The patch of target surface at issue here asks a binder to do two things at once. Part of it is greasy, with Pro38, Leu83, Ile87 and Leu89 offering places for nonpolar side chains to pack. Around and between them sit charges of both signs: Asp17, Asp84, Glu85 and Glu108 on one side of the ledger, Lys35 and Arg37 on the other. A side chain that suits one residue can easily offend its neighbor.

The target is a PemK/MazF family toxin from a toxin-antitoxin system of Alphaproteobacteria, and the sequence used may be a single domain of it. The binder is a nanobody, which meets the target mainly through its three variable loops, CDR1, CDR2 and CDR3. Every structure and every outcome described here is computed, not measured, so whether any of these designs really binds is unknown.

Target sequence: MTERPAPPLPEPGDLWDYPYLWAWQAERGEEEGRKNRPCAVALAVRKHQGQTEVILLPVTSQQPPAERSCVEVPEIERKRAGLDELIRLWVICDEFNADLPEQSYYFEPHGRLGAFSRSFTKILQSALAKAIRSRRAITINRR

Starting nanobody: QVQLVESGGGLVQPGRSLRLSCAASGYKGFIYLMAWYRQAPGKQRELVASITYNGDAYYADSVKGRFTISRDNGKNTVYLQMNSLKPEDTAVYYCNVNRDNYWGQGTQVTVSS

Predicted starting complex, target first:
Amino acid sequence: MTERPAPPLPEPGDLWDYPYLWAWQAERGEEEGRKNRPCAVALAVRKHQGQTEVILLPVTSQQPPAERSCVEVPEIERKRAGLDELIRLWVICDEFNADLPEQSYYFEPHGRLGAFSRSFTKILQSALAKAIRSRRAITINRR
Amino acid sequence: QVQLVESGGGLVQPGRSLRLSCAASGYKGFIYLMAWYRQAPGKQRELVASITYNGDAYYADSVKGRFTISRDNGKNTVYLQMNSLKPEDTAVYYCNVNRDNYWGQGTQVTVSS
């Protein structure tokens, strides 16, 4: 029998159940997400104080308007990640929540839902990076 | 719009079994997580068990080994098989979807001699 590892911190490619705060909600002064949704971890970066900062992209079943930066989740990735493979899904890549899971009130202890492949995670990272470089990405800090 | 209908509760003697079910309807979006919570009189609602779309289950320590959660994705229905019931399992049991703040009326489980 292999030893069971301790649950790790969120890693790039993970899907987590998370109370995502949309940019439009934050603009209105809301501080809490209205509901949980699957969120993809695009990046996990170690900070100087020993905390990990994660960048979370929301998954949606509502087709985004054409002007939004997003990536449709292929069927094989929906199956791999434990999402409903019969429903079209998109990852929004022109806004994100930034959080510190070691001290966050928003991460559920058992909130990991699954993971995308390494290659699809890189596609998400590239789309996010493009949105950031073009100054089209909106940051919503949850810390 | 969201309706959560719990059923299967009842009065049983310690050591007996019950099977709860809950059908979810009217939910906008997909249901990626289903769960059972319970609330005893004078206590806060607590998570009993949860299950992901792929069937990965979590159980509270107090019920681990005695309760089994399952789901039917085609019917948006979650089940809780409760074996070896104890008086401390007495509570109103509620189902939940996606950890959203929508709750049904619940189903009463009473375990008493």
């Amino acid at each position: 029998m292999t030893e069971r590892p301790a649950p790790p911190l969120p890693e790039p490619g993970d899907l987590w159940d998370y109370p995502y705060l949309w940019a439009w909600q934050a603009e209105r002064g809301e501080e809490e997400g209205r509901k949980n949704r699957p969120c993809a971890v695009a990046l996990a970066v170690r900070k100087h104080q020993g905390q990990t900062e994660v960048i979370l992209l929301p998954v949606t079943s509502q087709q985004p308007p054409a002007e939004r930066s997003c990536v449709e989740v292929p069927e094989i990735e929906r199956k791999r990640a434990g999402l409903d493979e019969l429903i079209r899904l998109w990852v929004i890549c022109d806004e994100f929540n930034a959080d510190l899971p070691e001290q966050s009130y928003y991460f559920e202890p058992h909130g990991r839902l699954g993971a995308f492949s390494r290659s699809f995670t890189k596609i998400l990272q590239s789309a996010l990076a493009k949105a950031i470089r073009s100054r089209r990405a909106i940051t919503i800090n949850r810390r | 719009q969201v309706q959560l209908v719990e059923s299967g509760g009842g009065l049983v003697q310690p050591g007996r079994s019950l099977r709860l079910s809950c059908a979810a309807s009217g939910y906008k979006g997909f249901i990626y997580l289903m769960a059972w919570y319970r609330q005893a009189p004078g206590k806060q609602r607590e998570l009993v068990a949860s299950i992901t779309y792929n069937g990965d289950a979590y159980y509270a320590d107090s019920v681990k080994g005695r309760f089994t959660i399952s789901r039917d994705n085609g019917k948006n229905t979650v089940y809780l098989q409760m074996n070896s019931l104890k008086p401390e399992d007495t509570a109103v049991y509620y189902c939940n979807v996606n950890r959203d703040n929508y709750w049904g009326q619940g189903t009463q489980v009473t375990v008493s001699s």

Residues are numbered sequentially along each chain, not by an antibody numbering scheme. In the starting model, CDR1 supplies Phe30, which packs against the greasy patch, and Tyr32, which hydrogen-bonds to the target's Asp17. CDR2 lies over the target's Gly82 to Asp84 stretch, and CDR3 brings Arg99 to Asp17 and Glu108. Each design below changes one or two residues of the working design, meaning the best one so far.

The first mutation is Thr52Ile, in CDR2. Thr52 packs on the target's Leu113. The change makes a poorer predicted binder, so the starting nanobody remains the working design. The model does not place Ile52 reliably, and since a greasy side chain might be expected to suit a leucine, the contacts leave this result unexplained.

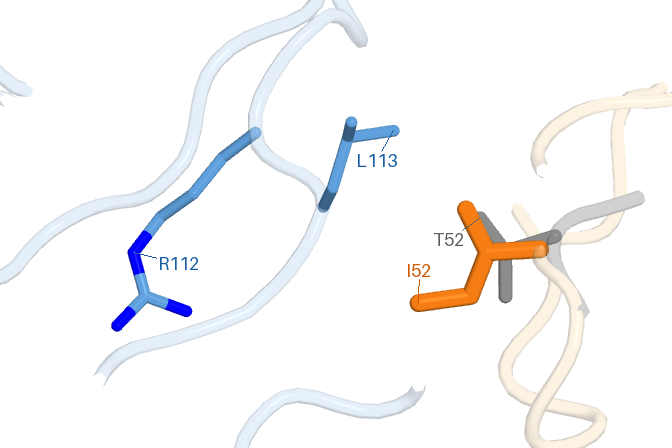
Close-up of Thr52Ile near the target's Arg112 and Leu113, with the old side chain in gray, the new one in orange and the target's residues in blue. The close-ups each come from a single predicted structure, whose polar contacts are dashed; the discussion ignores those that don't recur across predictions.

Next comes Leu33Asp in CDR1. Leu33 sits at the edge of the interface, just grazing the target's Asp17. Predicted affinity decreases, and the mutation is dropped. The new contacts are uncertain, but placing a negative charge near the target's own aspartate probably causes repulsion.

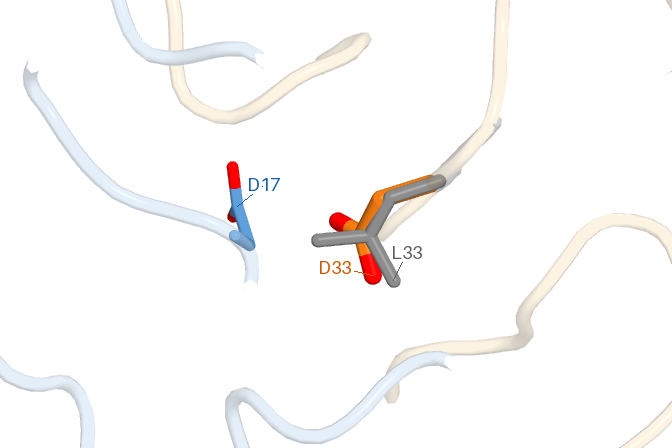
Close-up of Leu33Asp beside the target's Asp17, with the variant laid onto the earlier design's pose.

Tyr53Gln moves to the middle of CDR2. Tyr53 packs on the target's Gly82, Leu83 and Asp84 and also hydrogen-bonds to Asp84. The swap is predicted to be neutral, and the working design stays as it is. No dependable placement emerges for Gln53; perhaps its polar side chain makes up for some of what the aromatic ring gave.

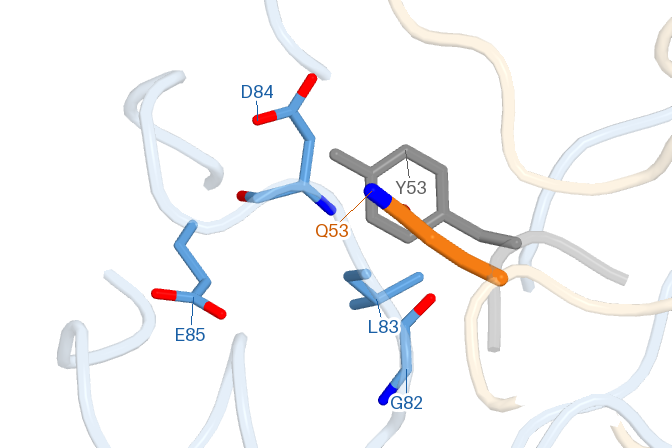
Close-up of Tyr53Gln, with the target's Gly82, Leu83, Asp84 and Glu85.

One position along, Asn54Thr replaces a residue that packs on the target's Gly82. Computed binding goes down, and Asn54 is kept. The modelled position of Thr54 is too unsure to say why.

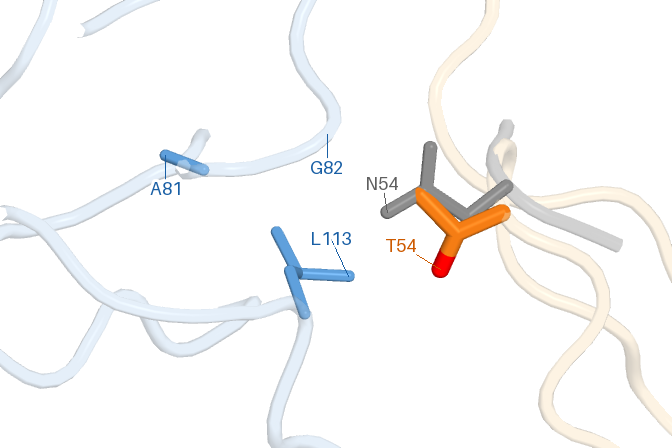
Close-up of Asn54Thr, with the target's Ala81, Gly82 and Leu113.

The following design carries two mutations, Tyr32Phe in CDR1 and Asn98Ser in CDR3. Tyr32 is a hub: its side chain hydrogen-bonds to the target's Asp17 and to the backbone of Asn36 and Arg37, while it packs on Asp17, Arg37, Pro38 and Leu113. Asn98 only skims Asp17 and Asn36. Together the changes are predicted to be deleterious, and neither is carried forward. Phenylalanine keeps the ring but loses the hydroxyl, which likely costs the polar contacts, though the pair cannot be separated and the new contacts are not clearly resolved.

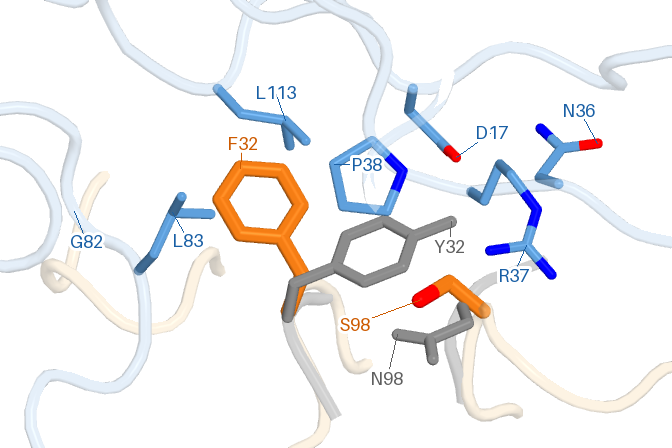
Close-up of Tyr32Phe and Asn98Ser among the target's Asp17, Asn36, Arg37, Pro38, Gly82, Leu83 and Leu113, laid onto the earlier design's pose.

Another pair follows: Tyr27Arg in CDR1 and Tyr58Ile in CDR2. Tyr27 lies close to the target's Lys35 with little real contact, whereas Tyr58 packs on His110. This is a poorer predicted binder, and both tyrosines stay. Arginine near a lysine may be repelled, and isoleucine gives up an aromatic surface, but nothing here shows which change matters more.

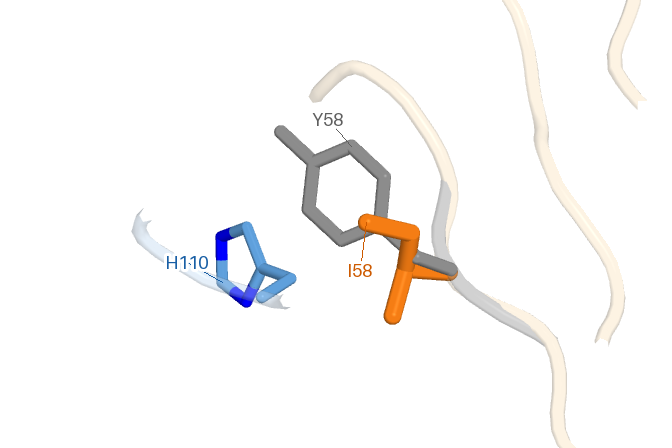
Close-up of Tyr58Ile facing the target's His110, laid onto the earlier design's pose.

Tyr53Ser returns to the CDR2 tyrosine that touches Gly82, Leu83 and Asp84. Predicted affinity shows no real change, so Tyr53 remains. Ser53 now hydrogen-bonds to the backbone of the target's Gly82, while Phe30 loses its packing on Leu83. The new polar contact may roughly offset the lost packing.

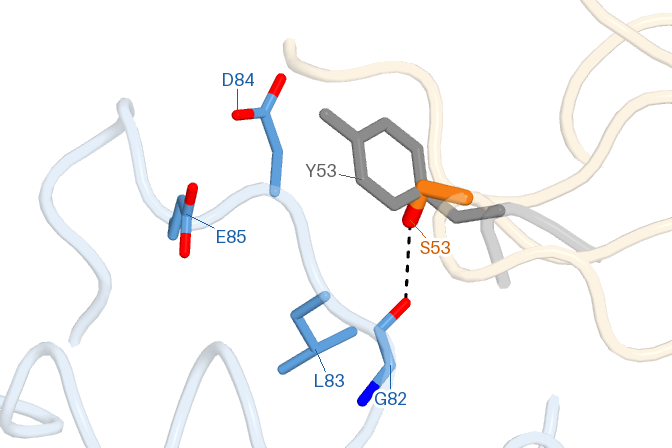
Close-up of Tyr53Ser, with the target's Gly82, Leu83, Asp84 and Glu85.

In CDR3, Arg99Thr removes a residue that forms salt bridges with the target's Asp17 and Glu108. Predicted affinity is higher, and Arg99Thr joins the working design. The nanobody shifts on the target: Thr99 hydrogen-bonds to Asp17 and packs on Asn36, Leu33 gains packing on Asp17 and Leu113, and the framework residue Leu47 reaches His110. Phe30 gives up Pro38 and Leu89, and Tyr32 loses a hydrogen bond to the backbone of Arg37. One reading is that the smaller, uncharged threonine allows a closer overall fit that outweighs the lost salt bridges.

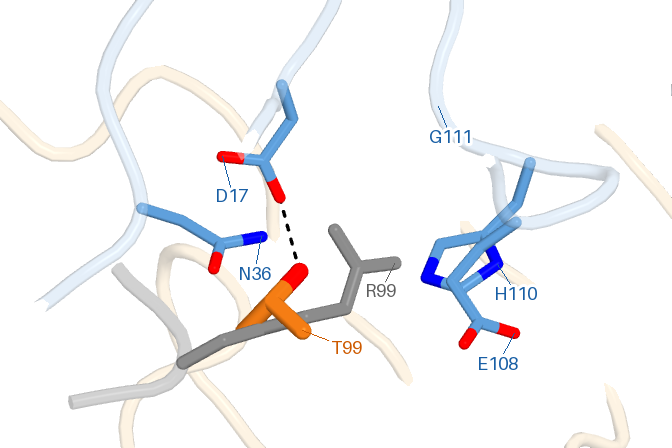
Close-up of Arg99Thr, with the target's Asp17, Asn36, Glu108, His110 and Gly111.

On this new background, Phe30Leu alters the CDR1 residue that now packs on the target's Leu83 and Asp84. Computed binding falls sharply, and Phe30 is retained. Leucine is greasy too, so the loss suggests that the broad aromatic ring matters, although the new contacts are not well defined.

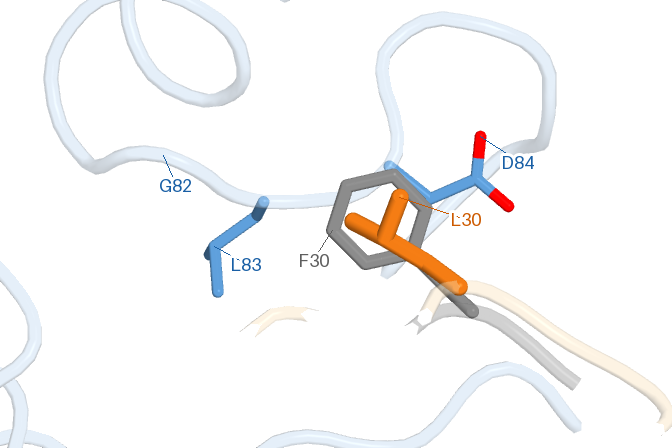
Close-up of Phe30Leu by the target's Gly82, Leu83 and Asp84, laid onto the earlier design's pose.

Asn54Gln and Tyr58Val come together, both in CDR2. In the shifted pose, the side chain of Asn54 hydrogen-bonds to the backbone of the target's Lys79 and Arg80, and Tyr58 packs on Pro109 and His110. The double mutant is a far poorer predicted binder, and the working design is unchanged. Valine offers much less surface than tyrosine, which may contribute, but the share owed to each mutation is unknown.

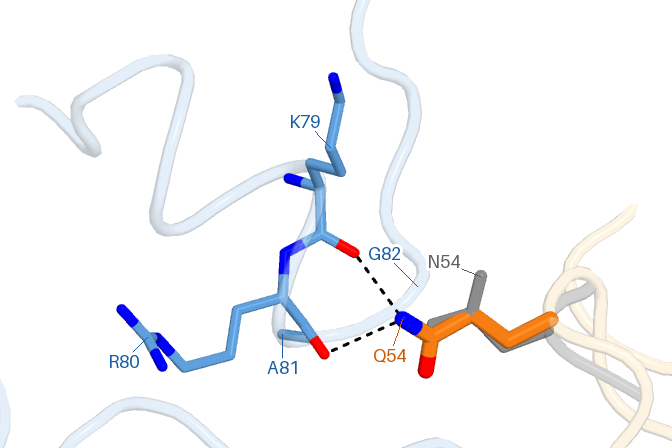
Close-up of Asn54Gln, with the target's Lys79, Arg80, Ala81 and Gly82.

Tyr53Arg tries a positive charge in CDR2, where Tyr53 now packs only on the target's Gly82. It is predicted to be beneficial, and Arg53 enters the working design. The listed contact is the same as before, packing on Gly82, so it does not account for the gain; a general attraction to the nearby Asp84 and Glu85 is a plausible guess.

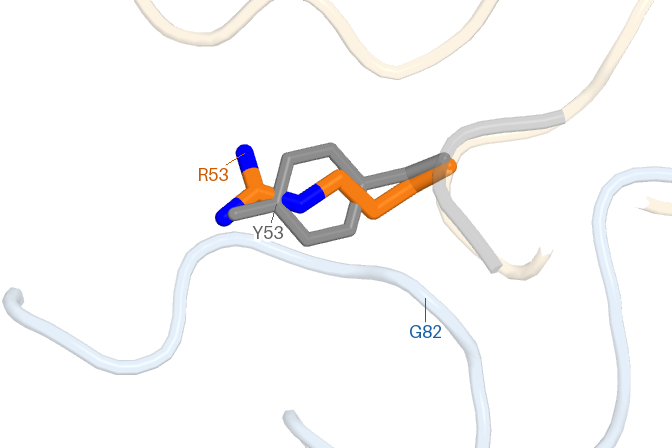
Close-up of Tyr53Arg over the target's Gly82.

Tyr32Leu goes back to the CDR1 hub, which hydrogen-bonds to the target's Asp17 and packs on Asp17, Pro38 and Leu113. Predicted affinity drops a long way, and Tyr32 stays. Leucine can pack but cannot hydrogen-bond through its side chain, so Asp17 probably loses its polar partner. The model gives no firm view of what replaces it.

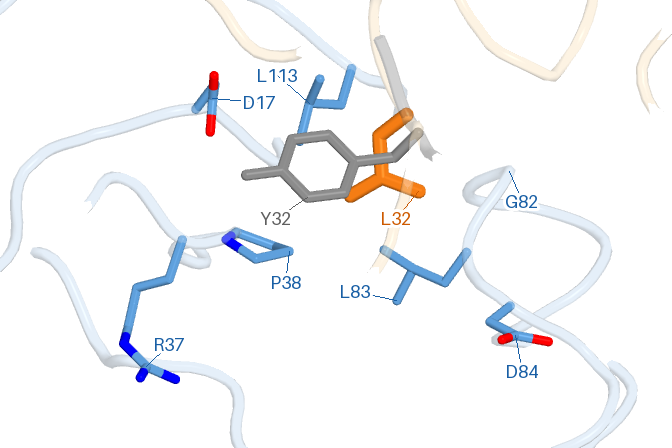
Close-up of Tyr32Leu, with the target's Asp17, Arg37, Pro38, Gly82, Leu83, Asp84 and Leu113.

With Phe30Met, the CDR1 residue that packs on Leu83 and Asp84 becomes a flexible, nonaromatic one. The result is a poorer predicted binder, and the phenylalanine is kept. Met30 still touches Asp84 but no longer Leu83, and packing by Ser50, Arg53 and Tyr58 on the target also thins out. As with leucine, a greasy side chain without the ring seems not to be enough.

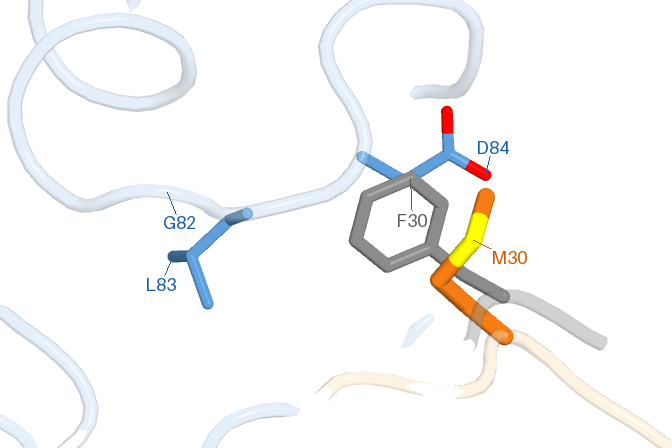
Close-up of Phe30Met, with the target's Gly82, Leu83 and Asp84.

Tyr32Arg puts a positive charge at the position that hydrogen-bonds to Asp17. Predicted affinity is about level, so the working design keeps Tyr32. Arg32 forms a salt bridge with Asp17 and still packs on Pro38 and Leu113, but Leu33 loses its packing on Asp17 and Thr99 trades its Asp17 hydrogen bond for one to Asn36. The new charge pairing appears to be balanced by losses around it.

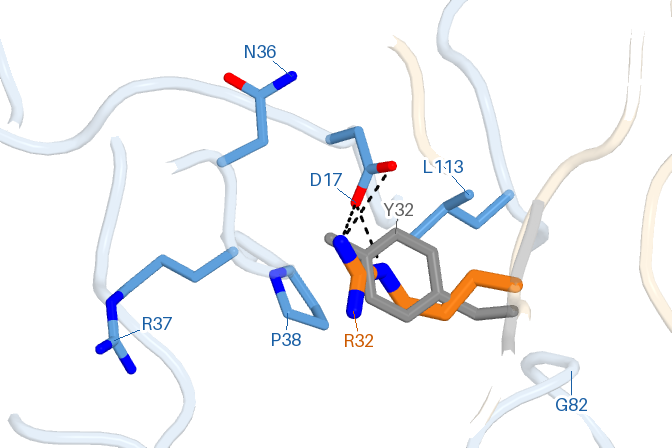
Close-up of Tyr32Arg, with the target's Asp17, Asn36, Arg37, Pro38, Gly82 and Leu113.

Gly29Asp in CDR1 and Asn54Leu in CDR2 are made together. Gly29 has no steady contact with the target, and the side chain of Asn54 hydrogen-bonds to the backbone of Arg80. Computed binding goes up by a large margin, and both mutations are carried forward. Asp29 forms a salt bridge with the target's Lys35 and a hydrogen bond to Ser61, Leu54 packs on Gly82, and Phe30 regains Pro38, Ile87 and Leu89. Some packing by Ser50 and Tyr58 is lost. Opposite charges meeting at Lys35 probably help, but the pair has to share the credit.

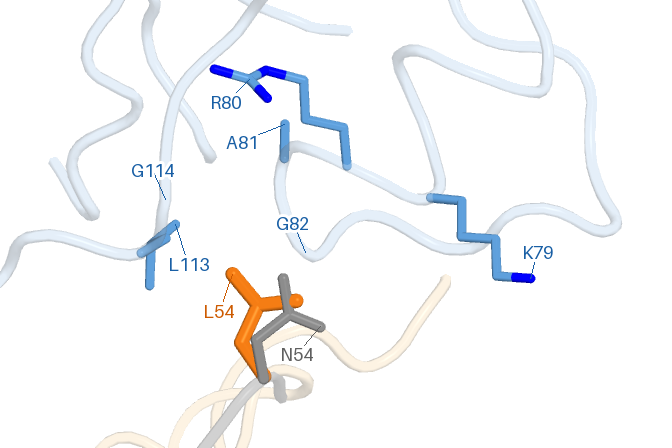
Close-up of Asn54Leu, with the target's Lys79, Arg80, Ala81, Gly82, Leu113 and Gly114.

Asn98Lys adds a positive charge in CDR3, where Asn98 only brushes the target's Asp17 and Asn36. Predicted affinity is much lower, and the mutation is rejected. Lys98 does form a salt bridge with Glu108, and Tyr32 picks up Leu83, yet Asp29 loses its hydrogen bond to Ser61 and Phe30 loses Pro38 and Ile87. The new salt bridge seems to cost more than it returns.

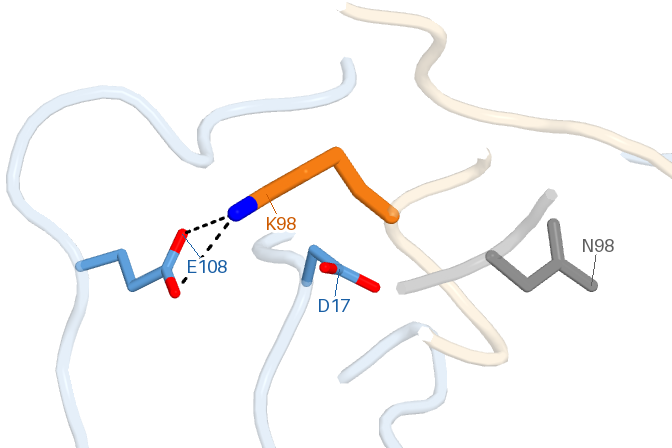
Close-up of Asn98Lys, with the target's Asp17 and Glu108.

That was the last design tried, so the best overall is the working design carrying Arg99Thr, Tyr53Arg, Gly29Asp and Asn54Leu. It is a far better predicted binder than the starting nanobody. In its final model, Arg53 also forms a salt bridge with the target's Glu85, and Phe30 packs across Pro38, Leu83, Asp84, Ile87 and Leu89.

Final nanobody: QVQLVESGGGLVQPGRSLRLSCAASGYKDFIYLMAWYRQAPGKQRELVASITRLGDAYYADSVKGRFTISRDNGKNTVYLQMNSLKPEDTAVYYCNVNTDNYWGQGTQVTVSS

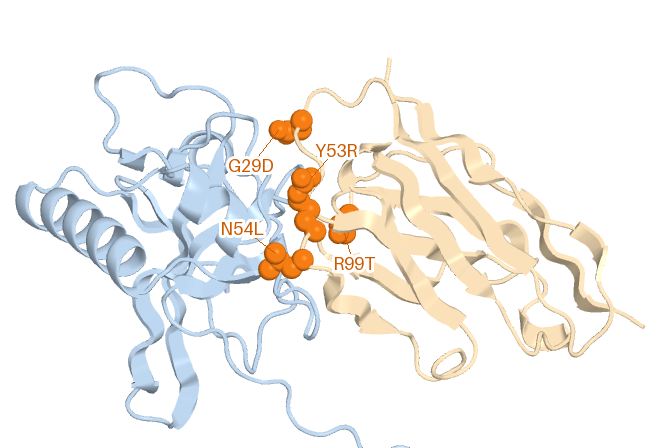
The whole final complex, with the target in pale blue, the binder in pale orange and the side chains that differ from the start as orange spheres.

What the predictions favor at this site is an aromatic anchor flanked by well-placed polar and charged groups. Position 30 wants phenylalanine for the greasy patch; leucine and methionine both fall short. Position 32 needs a side chain that can make a polar contact with Asp17: tyrosine and arginine come out level, leucine does far worse, and phenylalanine was worse in a pair. Position 33 should stay free of negative charge, being so close to Asp17.

In CDR2, position 53 tolerates glutamine and serine but does best with arginine, close to the acidic Asp84 and Glu85. Leucine at 54 and aspartate at 29, opposite Lys35, look favorable together, though their separate effects are unknown. Threonine is the safer choice at 52. Keeping tyrosine at 58 is sensible, but its replacements were only tested alongside other changes.

In CDR3, a small polar threonine at 99 is preferred to arginine, and lysine at 98 is strongly disfavored. Both results caution against reaching for Glu108 with a positive charge there: a new salt bridge is worth little if it disturbs the CDR1 contacts that hold the rest of the interface together.